# Fitting an antibody Fv to a single-stranded DNA-binding protein

A charged protein surface poses a chemical problem: its side chains are already well solvated, so a binder must replace the water it displaces with suitable polar partners. The site considered here, on the single-stranded DNA-binding protein of Nocardioides, mixed acidic and basic residues across strands and loops. All structures and binding effects described below were inferred by computation, not observed in experiments.

Target sequence: MLNNTTVTFAGNLVEDPELRFTPTGKAVADFRVLVNRRTKNEDGEYVDAEPTGHSCTLWEKQAEHLAESGRKGDRVMVTGQLVTESYHDRDSGEKRYKTRIQVDEVGLSLAWKPARVITA

Starting Fv: VH: QVQLQESGPGLVKPSETLSLTCTVSGGSVSRNDWSWIRQPPGKGLEWIGYINTSGKAHYNPSLKSRVTISVDTAKNQFSLNLNSVTAADTAVYYCARDYVGKSSGSSEYAVIDVWGQGTPVTVSS VL: DIVMTQSPLSLPVTPGEPASMSCRSSQSLVRSDGDTFLDWYLQKPGQSPQLLIYLVSERASGVSDRFSGSGSGTNFTLKISRVEAEDVGVYYCMQSRPGTYTFGPGTKVDIK

Predicted structure:
Amino acid sequence: MLNNTTVTFAGNLVEDPELRFTPTGKAVADFRVLVNRRTKNEDGEYVDAEPTGHSCTLWEKQAEHLAESGRKGDRVMVTGQLVTESYHDRDSGEKRYKTRIQVDEVGLSLAWKPARVITA
Amino acid sequence: QVQLQESGPGLVKPSETLSLTCTVSGGSVSRNDWSWIRQPPGKGLEWIGYINTSGKAHYNPSLKSRVTISVDTAKNQFSLNLNSVTAADTAVYYCARDYVGKSSGSSEYAVIDVWGQGTPVTVSS
Amino acid sequence: DIVMTQSPLSLPVTPGEPASMSCRSSQSLVRSDGDTFLDWYLQKPGQSPQLLIYLVSERASGVSDRFSGSGSGTNFTLKISRVEAEDVGVYYCMQSRPGTYTFGPGTKVDIK
């Protein structure tokens, strides 16, 4: 029985990933990836459509590494789990829902630019 | 590493508007919640308000009629305006970042985890 | 509005000895999901405040295990198991229920 929604996609970072630390010291990075789409118009030509955006959460060492290496506009590949989380809102206390990608792994895509591992 | 720096005039005349700006470096003003806190000379801390990532502000009820908090994403800054000041508004003013986390019971909570160094403001003729 | 009080307002301490201070709220800080929104901050002389404890008893990163928080509902306690000179400063409790925050008046801890 399949109980998770695994997704894999590539797209561009909307902003520089921002590294934060929980009050207990765990690293976390939230980032958004835009996946561009093209669609056929009435004349049969492909044109740009609204991009698909993914809100992603990355933890611990990978979060630190992404914050060091990734920049706005960089193409990344992401695989992770699509989840809906409930929470009680900070401002109102109301129960709300947020859907996000819990990232298993992120990598810089070489489709457009070369890259190298930081050895130091 | 987010760093915060308050700026603004150190002296404001009574009945005028106190305007302070907090410059954010090492992070994005649009991706975090932000607070203003003040401390009158020799007294305790007083929370003024916070603004969340959607741009909605929440204010201390005792100041709500006079206070506005806003964000300038282009300059990576957030600001405090306090109208109609009196000598009672003399204080050190801190800007701060609110870390928003989720408890084990799935409640959002906030702690003030990064503080500016504070800027003294005197209200005097 | 929630009113926060702290006692004592001044707490002289001796290095090496335990210390304890209390915080009280005019309303319960427990939300219906069971979380209790009470935090502790320390302001050392000449410094900005810093987080010590959140959600009653959770220590922030880098905070010594000499510090512990406890309490429920409206009554809360911060304890230092063994006071050190670096613990001097003003300790503020803060209620952090959704929508508004309120600091207590502070407990000033000084060496005798």

Numbering runs sequentially along each chain, without an antibody scheme. Binder residues carry the label VH or VL, and unlabelled residues belong to the target. Each design was made from, and compared with, the best design so far, called the parent.

## The VH loops and their polar contacts

Design 1 combined VH S106G and VH E108Q, and its predicted hold on the target was about as firm as the parent's. Both CDR-H3 positions kept their backbone hydrogen bonds to H88, which require no particular side chain. Glutamine preserved the packing along Y87 to R90 and removed a negative charge near D89, but the pair brought no net gain and was not kept.

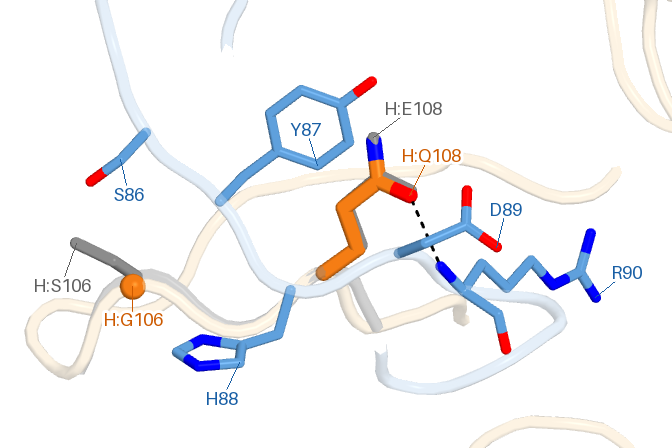
VH E108Q and VH S106G beside target S86 to R90, with old side chains gray, new ones orange and target residues blue. Here and below, any dashes link polar atoms that lie close in one sampled model; the description keeps to bonds found in a majority of the models.

Following VH R31K and VH D98L in design 2, predicted binding was greatly reduced. In the parent, VH R31 formed a salt bridge with E15 and hydrogen bonds to the backbone of D16 and D30, while VH D98 paired with R90. The variant could not be placed reliably. Leucine's lack of charge or lysine's more limited hydrogen bonding could have been responsible.

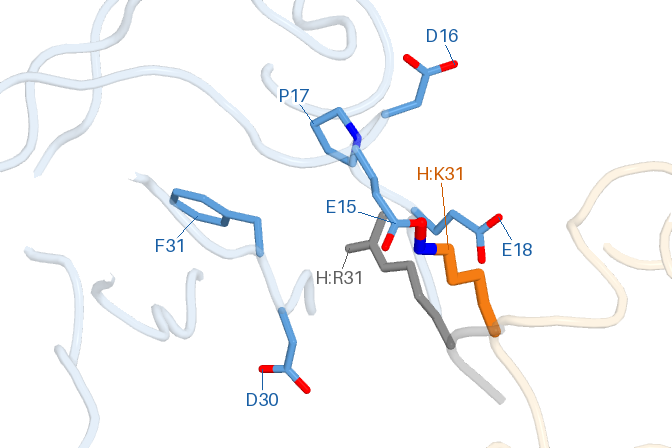
VH R31K with target E15, D16, E18 and D30.

With VH K102T and VH E108H in design 3, computed binding went down. VH K102 had formed a salt bridge with E85 and rested against Y87, and VH E108 had lain along Y87 to R90. The new contacts were uncertain, but threonine cannot supply that charge, and a rigid imidazole may have fitted poorly.

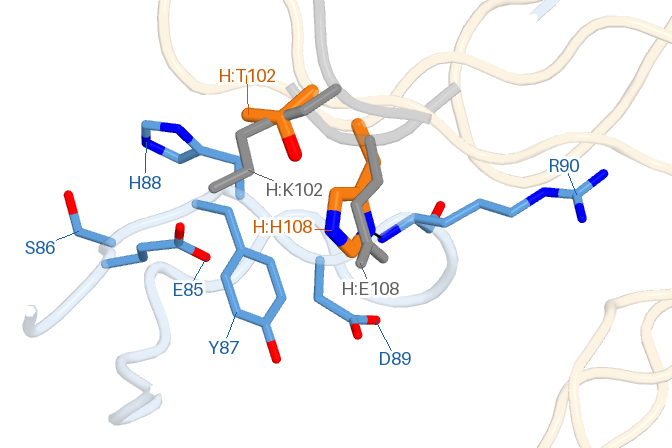
VH E108H and VH K102T alongside target E85 to R90.

Design 4 carried VH G27K and VH Y50F, and its modelled hold was looser than the parent's. VH G27 had only grazed E18, whereas VH Y50 had packed against R90 and hydrogen-bonded to D91. No dependable pose emerged. Loss of the tyrosine hydroxyl was one plausible cost, and loss of glycine's backbone freedom another.

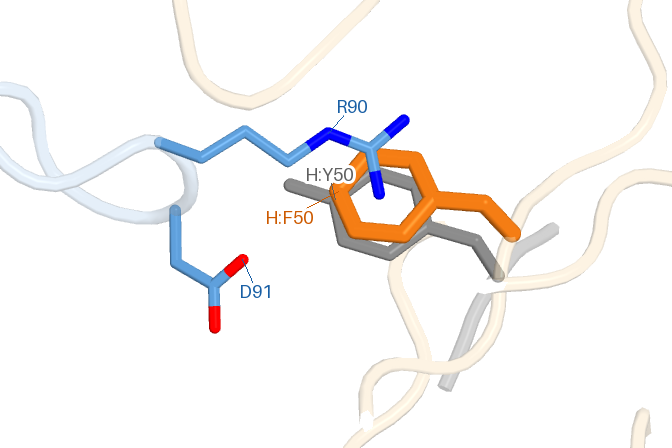
VH Y50F with target R90 and D91.

After VH Y50N and VH E108D in design 5, predicted binding was sharply reduced. Asparagine removed the ring that had met R90, while aspartate shortened the side chain near D89 without removing its charge. Both may have thinned the packing around R90, although the complex was too uncertain to show this.

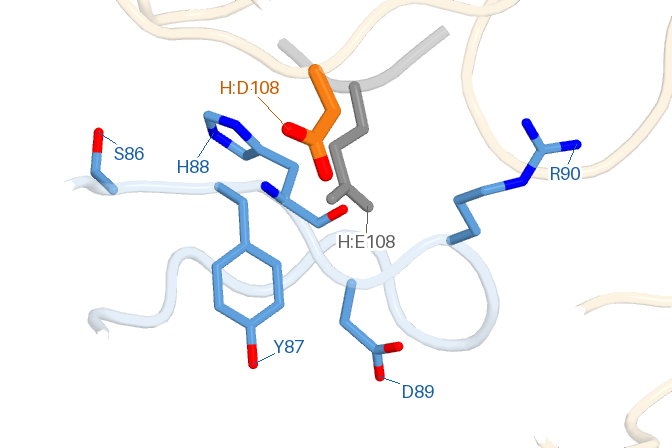
VH E108D beside target S86 to R90.

For design 6, with VH D33V and VH S107N, computed binding fell steeply. VH D33 had shared R90 with VH D98, each forming a salt bridge, whereas VH S107 had scarcely reached H88. The lost carboxylate seemed the likelier cause, but the mutations were not separated and no reliable structure resulted.

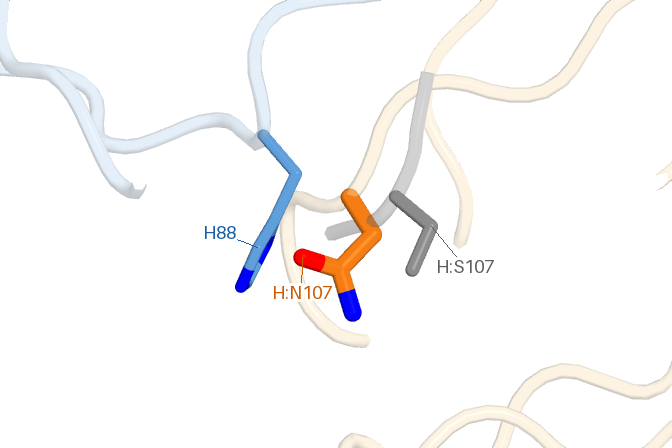
VH S107N next to target H88.

## CDR-H3 and the surrounding loops

Design 7 introduced VH D98W and VH V111I, and its predicted hold was far looser than the parent's. Tryptophan put a bulky neutral ring where aspartate had paired with R90, while isoleucine enlarged a residue that only brushed P23. The geometry remained unresolved, but the result agreed with design 2 in suggesting that R90 needed this acidic partner.

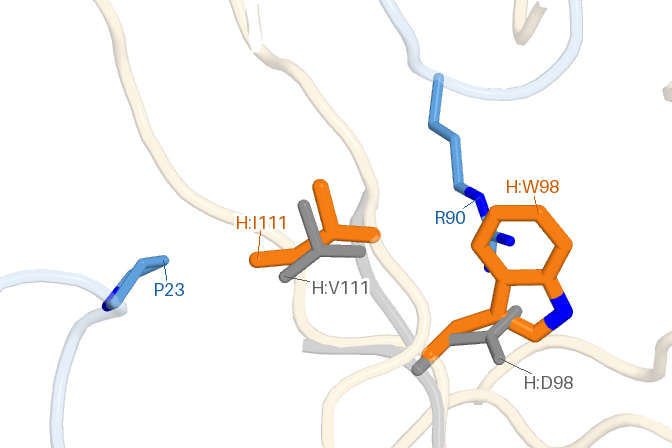
VH D98W and VH V111I laid onto the parent's pose, with target P23 and R90.

Following VH S107R and VH E108Q in design 8, modelled binding was reduced. Glutamine had preserved the local packing in design 1, so suspicion fell on the arginine, which added bulk and charge where serine had lightly met H88. Without a trustworthy pose, this remained an inference.

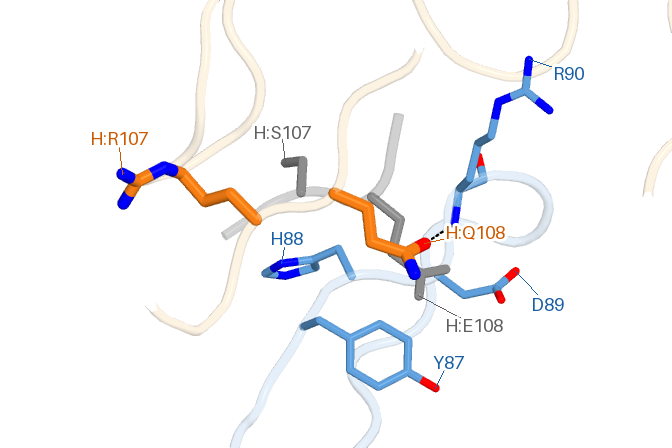
VH E108Q and VH S107R near target Y87 to R90.

With VH Y99S and VL D33L in design 9, expected binding went down. VH Y99 had covered T22 and P23, and VL D33 had made only glancing contact with H88. Aromatic rings pack well against proline, so serine may have left that patch uncovered, though the variant's placement was uncertain.

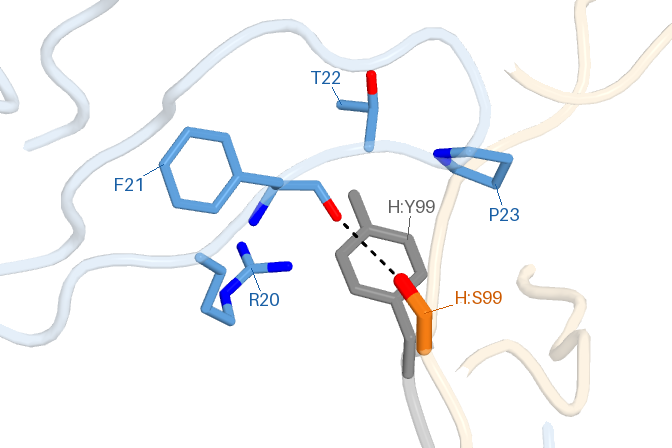
VH Y99S with target R20 to P23.

Design 10 paired VH N52T with VH Y99H, and its computed hold was looser than the parent's. Threonine may have failed to reproduce the hydrogen bond from VH N52 to D91, and the smaller, more polar histidine may have covered T22 and P23 less well. No reliable model distinguished these explanations.

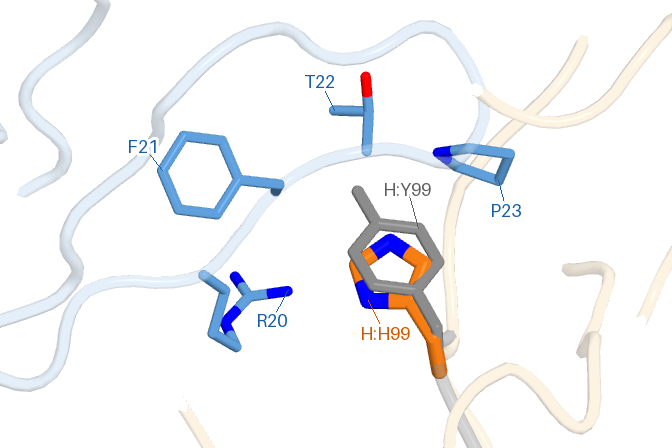
VH Y99H superimposed on the parent's pose, with target R20 to P23.

After VH N32K and VH E108L in design 11, predicted binding was greatly reduced. VH N32 had hydrogen-bonded to E18, and the VH E108 side chain to the backbone of R90. Leucine cannot make the latter bond, and lysine, although opposite in charge to E18, may have been too long. The new contacts could not be established.

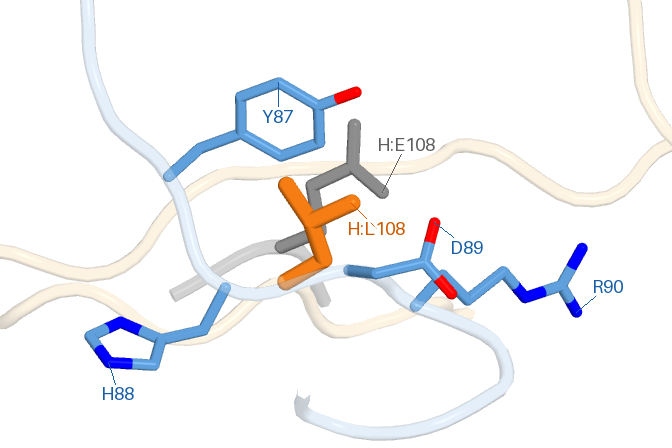
VH E108L laid onto the parent's pose, with target Y87 to R90.

## The surface shared by VH and VL

For design 12, with VH E108Q and VL S96E, predicted binding went up greatly, and this became the parent. Glutamine kept the hydrogen bonds to the H88 and R90 backbone and removed the like charge near D89, though it no longer packed against H88. VL position 96 made no steady target contact before or after. Elsewhere, VL Y54 gained packing against T24 and VL P98 against S92, while VH D33 came near the similarly charged D91.

Because VH E108Q had brought no gain in designs 1 and 8, an indirect effect of VL S96E, alone or together with the glutamine, was plausible. The contacts did not explain the size of the change.

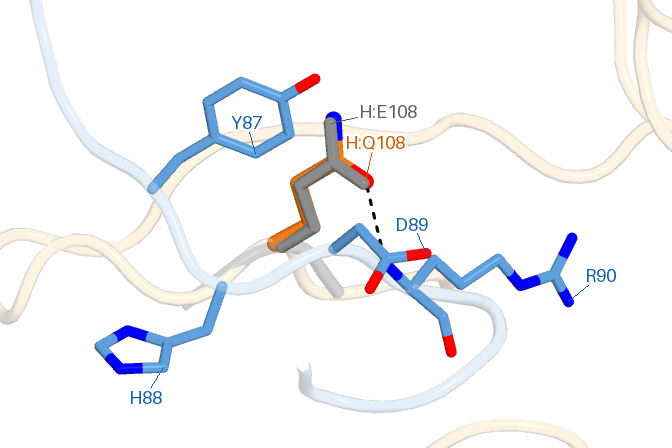
VH E108Q alongside target Y87 to R90.

Design 13 added VH D113G and VL Y101A, and its modelled hold was firmer than the parent's, so both were carried forward. VH D113 had barely reached F21, and VL Y101 had hydrogen-bonded to R90; neither replacement contacted the target steadily. Packing of VH V100 against R90 and VH Y109 against P23 also disappeared. These losses did not explain the gain, although smaller side chains might have let the loops settle differently.

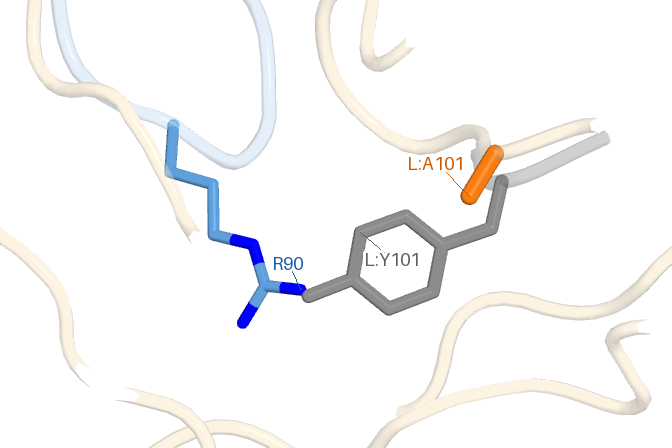
VL Y101A with target R90.

Following VH S54K and VH K102I in design 14, predicted binding was essentially unaltered, and the parent was retained. VH position 54 had no steady target contact in either form. Isoleucine lost the salt bridge to E85 but still packed against Y87, and VH S106 gained a backbone hydrogen bond to H88. The salt bridge thus appeared dispensable in this setting, or its loss was compensated.

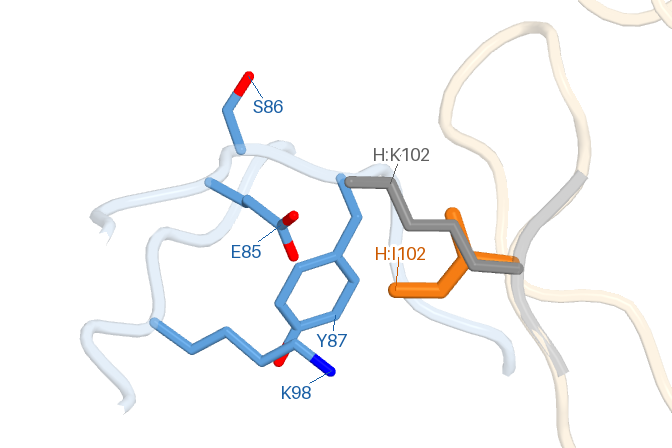
VH K102I with target E85, S86, Y87 and K98.

With VH D98S and VL S61P in design 15, computed binding dropped sharply. Serine removed a charge partner of R90. VL S61 had packed against T24 and made a backbone hydrogen bond with P23, which proline, lacking an amide hydrogen, could not donate. Either change could have mattered, and no convincing pose was found.

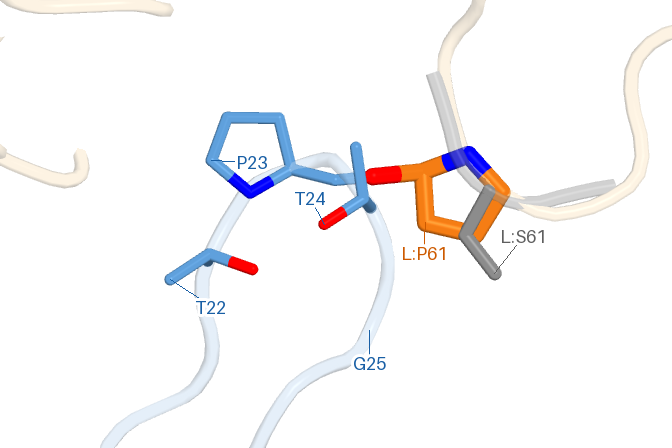
VL S61P beside target T22 to G25.

## The interface as a whole

Design 13 was the best overall, carrying VH E108Q, VH D113G, VL S96E and VL Y101A. Its predicted binding was far better than that of the starting Fv, and its interface was modelled with moderate confidence.

Final Fv: VH: QVQLQESGPGLVKPSETLSLTCTVSGGSVSRNDWSWIRQPPGKGLEWIGYINTSGKAHYNPSLKSRVTISVDTAKNQFSLNLNSVTAADTAVYYCARDYVGKSSGSSQYAVIGVWGQGTPVTVSS VL: DIVMTQSPLSLPVTPGEPASMSCRSSQSLVRSDGDTFLDWYLQKPGQSPQLLIYLVSERASGVSDRFSGSGSGTNFTLKISRVEAEDVGVYYCMQERPGTATFGPGTKVDIK

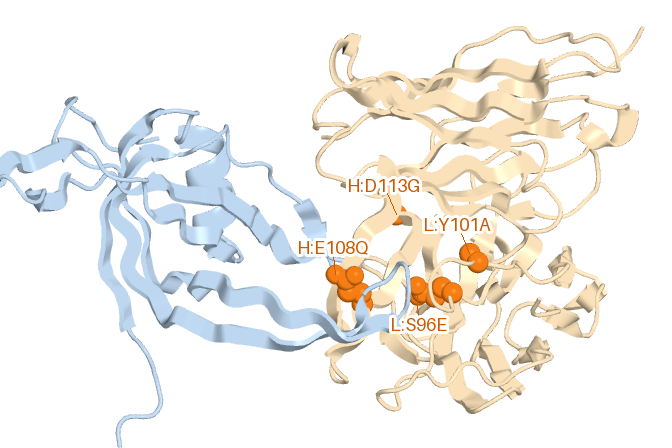
The final complex, with the target pale blue, the binder pale orange and side chains that differ from the start as orange spheres.

The predictions favored a binder organized around target R90 and D91. R90 was met by carboxylates at VH D33 and VH D98 and by the ring of VH Y50. D91 took hydrogen bonds from VH Y50, VH N52 and VH H58, and the backbone of VL G99 bonded to both target residues. Around this center, the favored arrangement placed aromatic VH Y99 over F21 to P23, the backbone of VL S61 against P23, basic VH R31 by E15 and E18, and polar VH N32 by E18.

At VH position 108, the predictions favored a long polar side chain, best as glutamine accompanied by VL S96E. Small residues at VH 113 and VL 101 were favored as a pair, and VH 102 tolerated a hydrophobic residue that still reached Y87. Since mutations came in pairs, these individual preferences remained inferences. The predictions argued against shrinking the tyrosines at VH 50 and VH 99, and most consistently against removing an acidic partner of R90.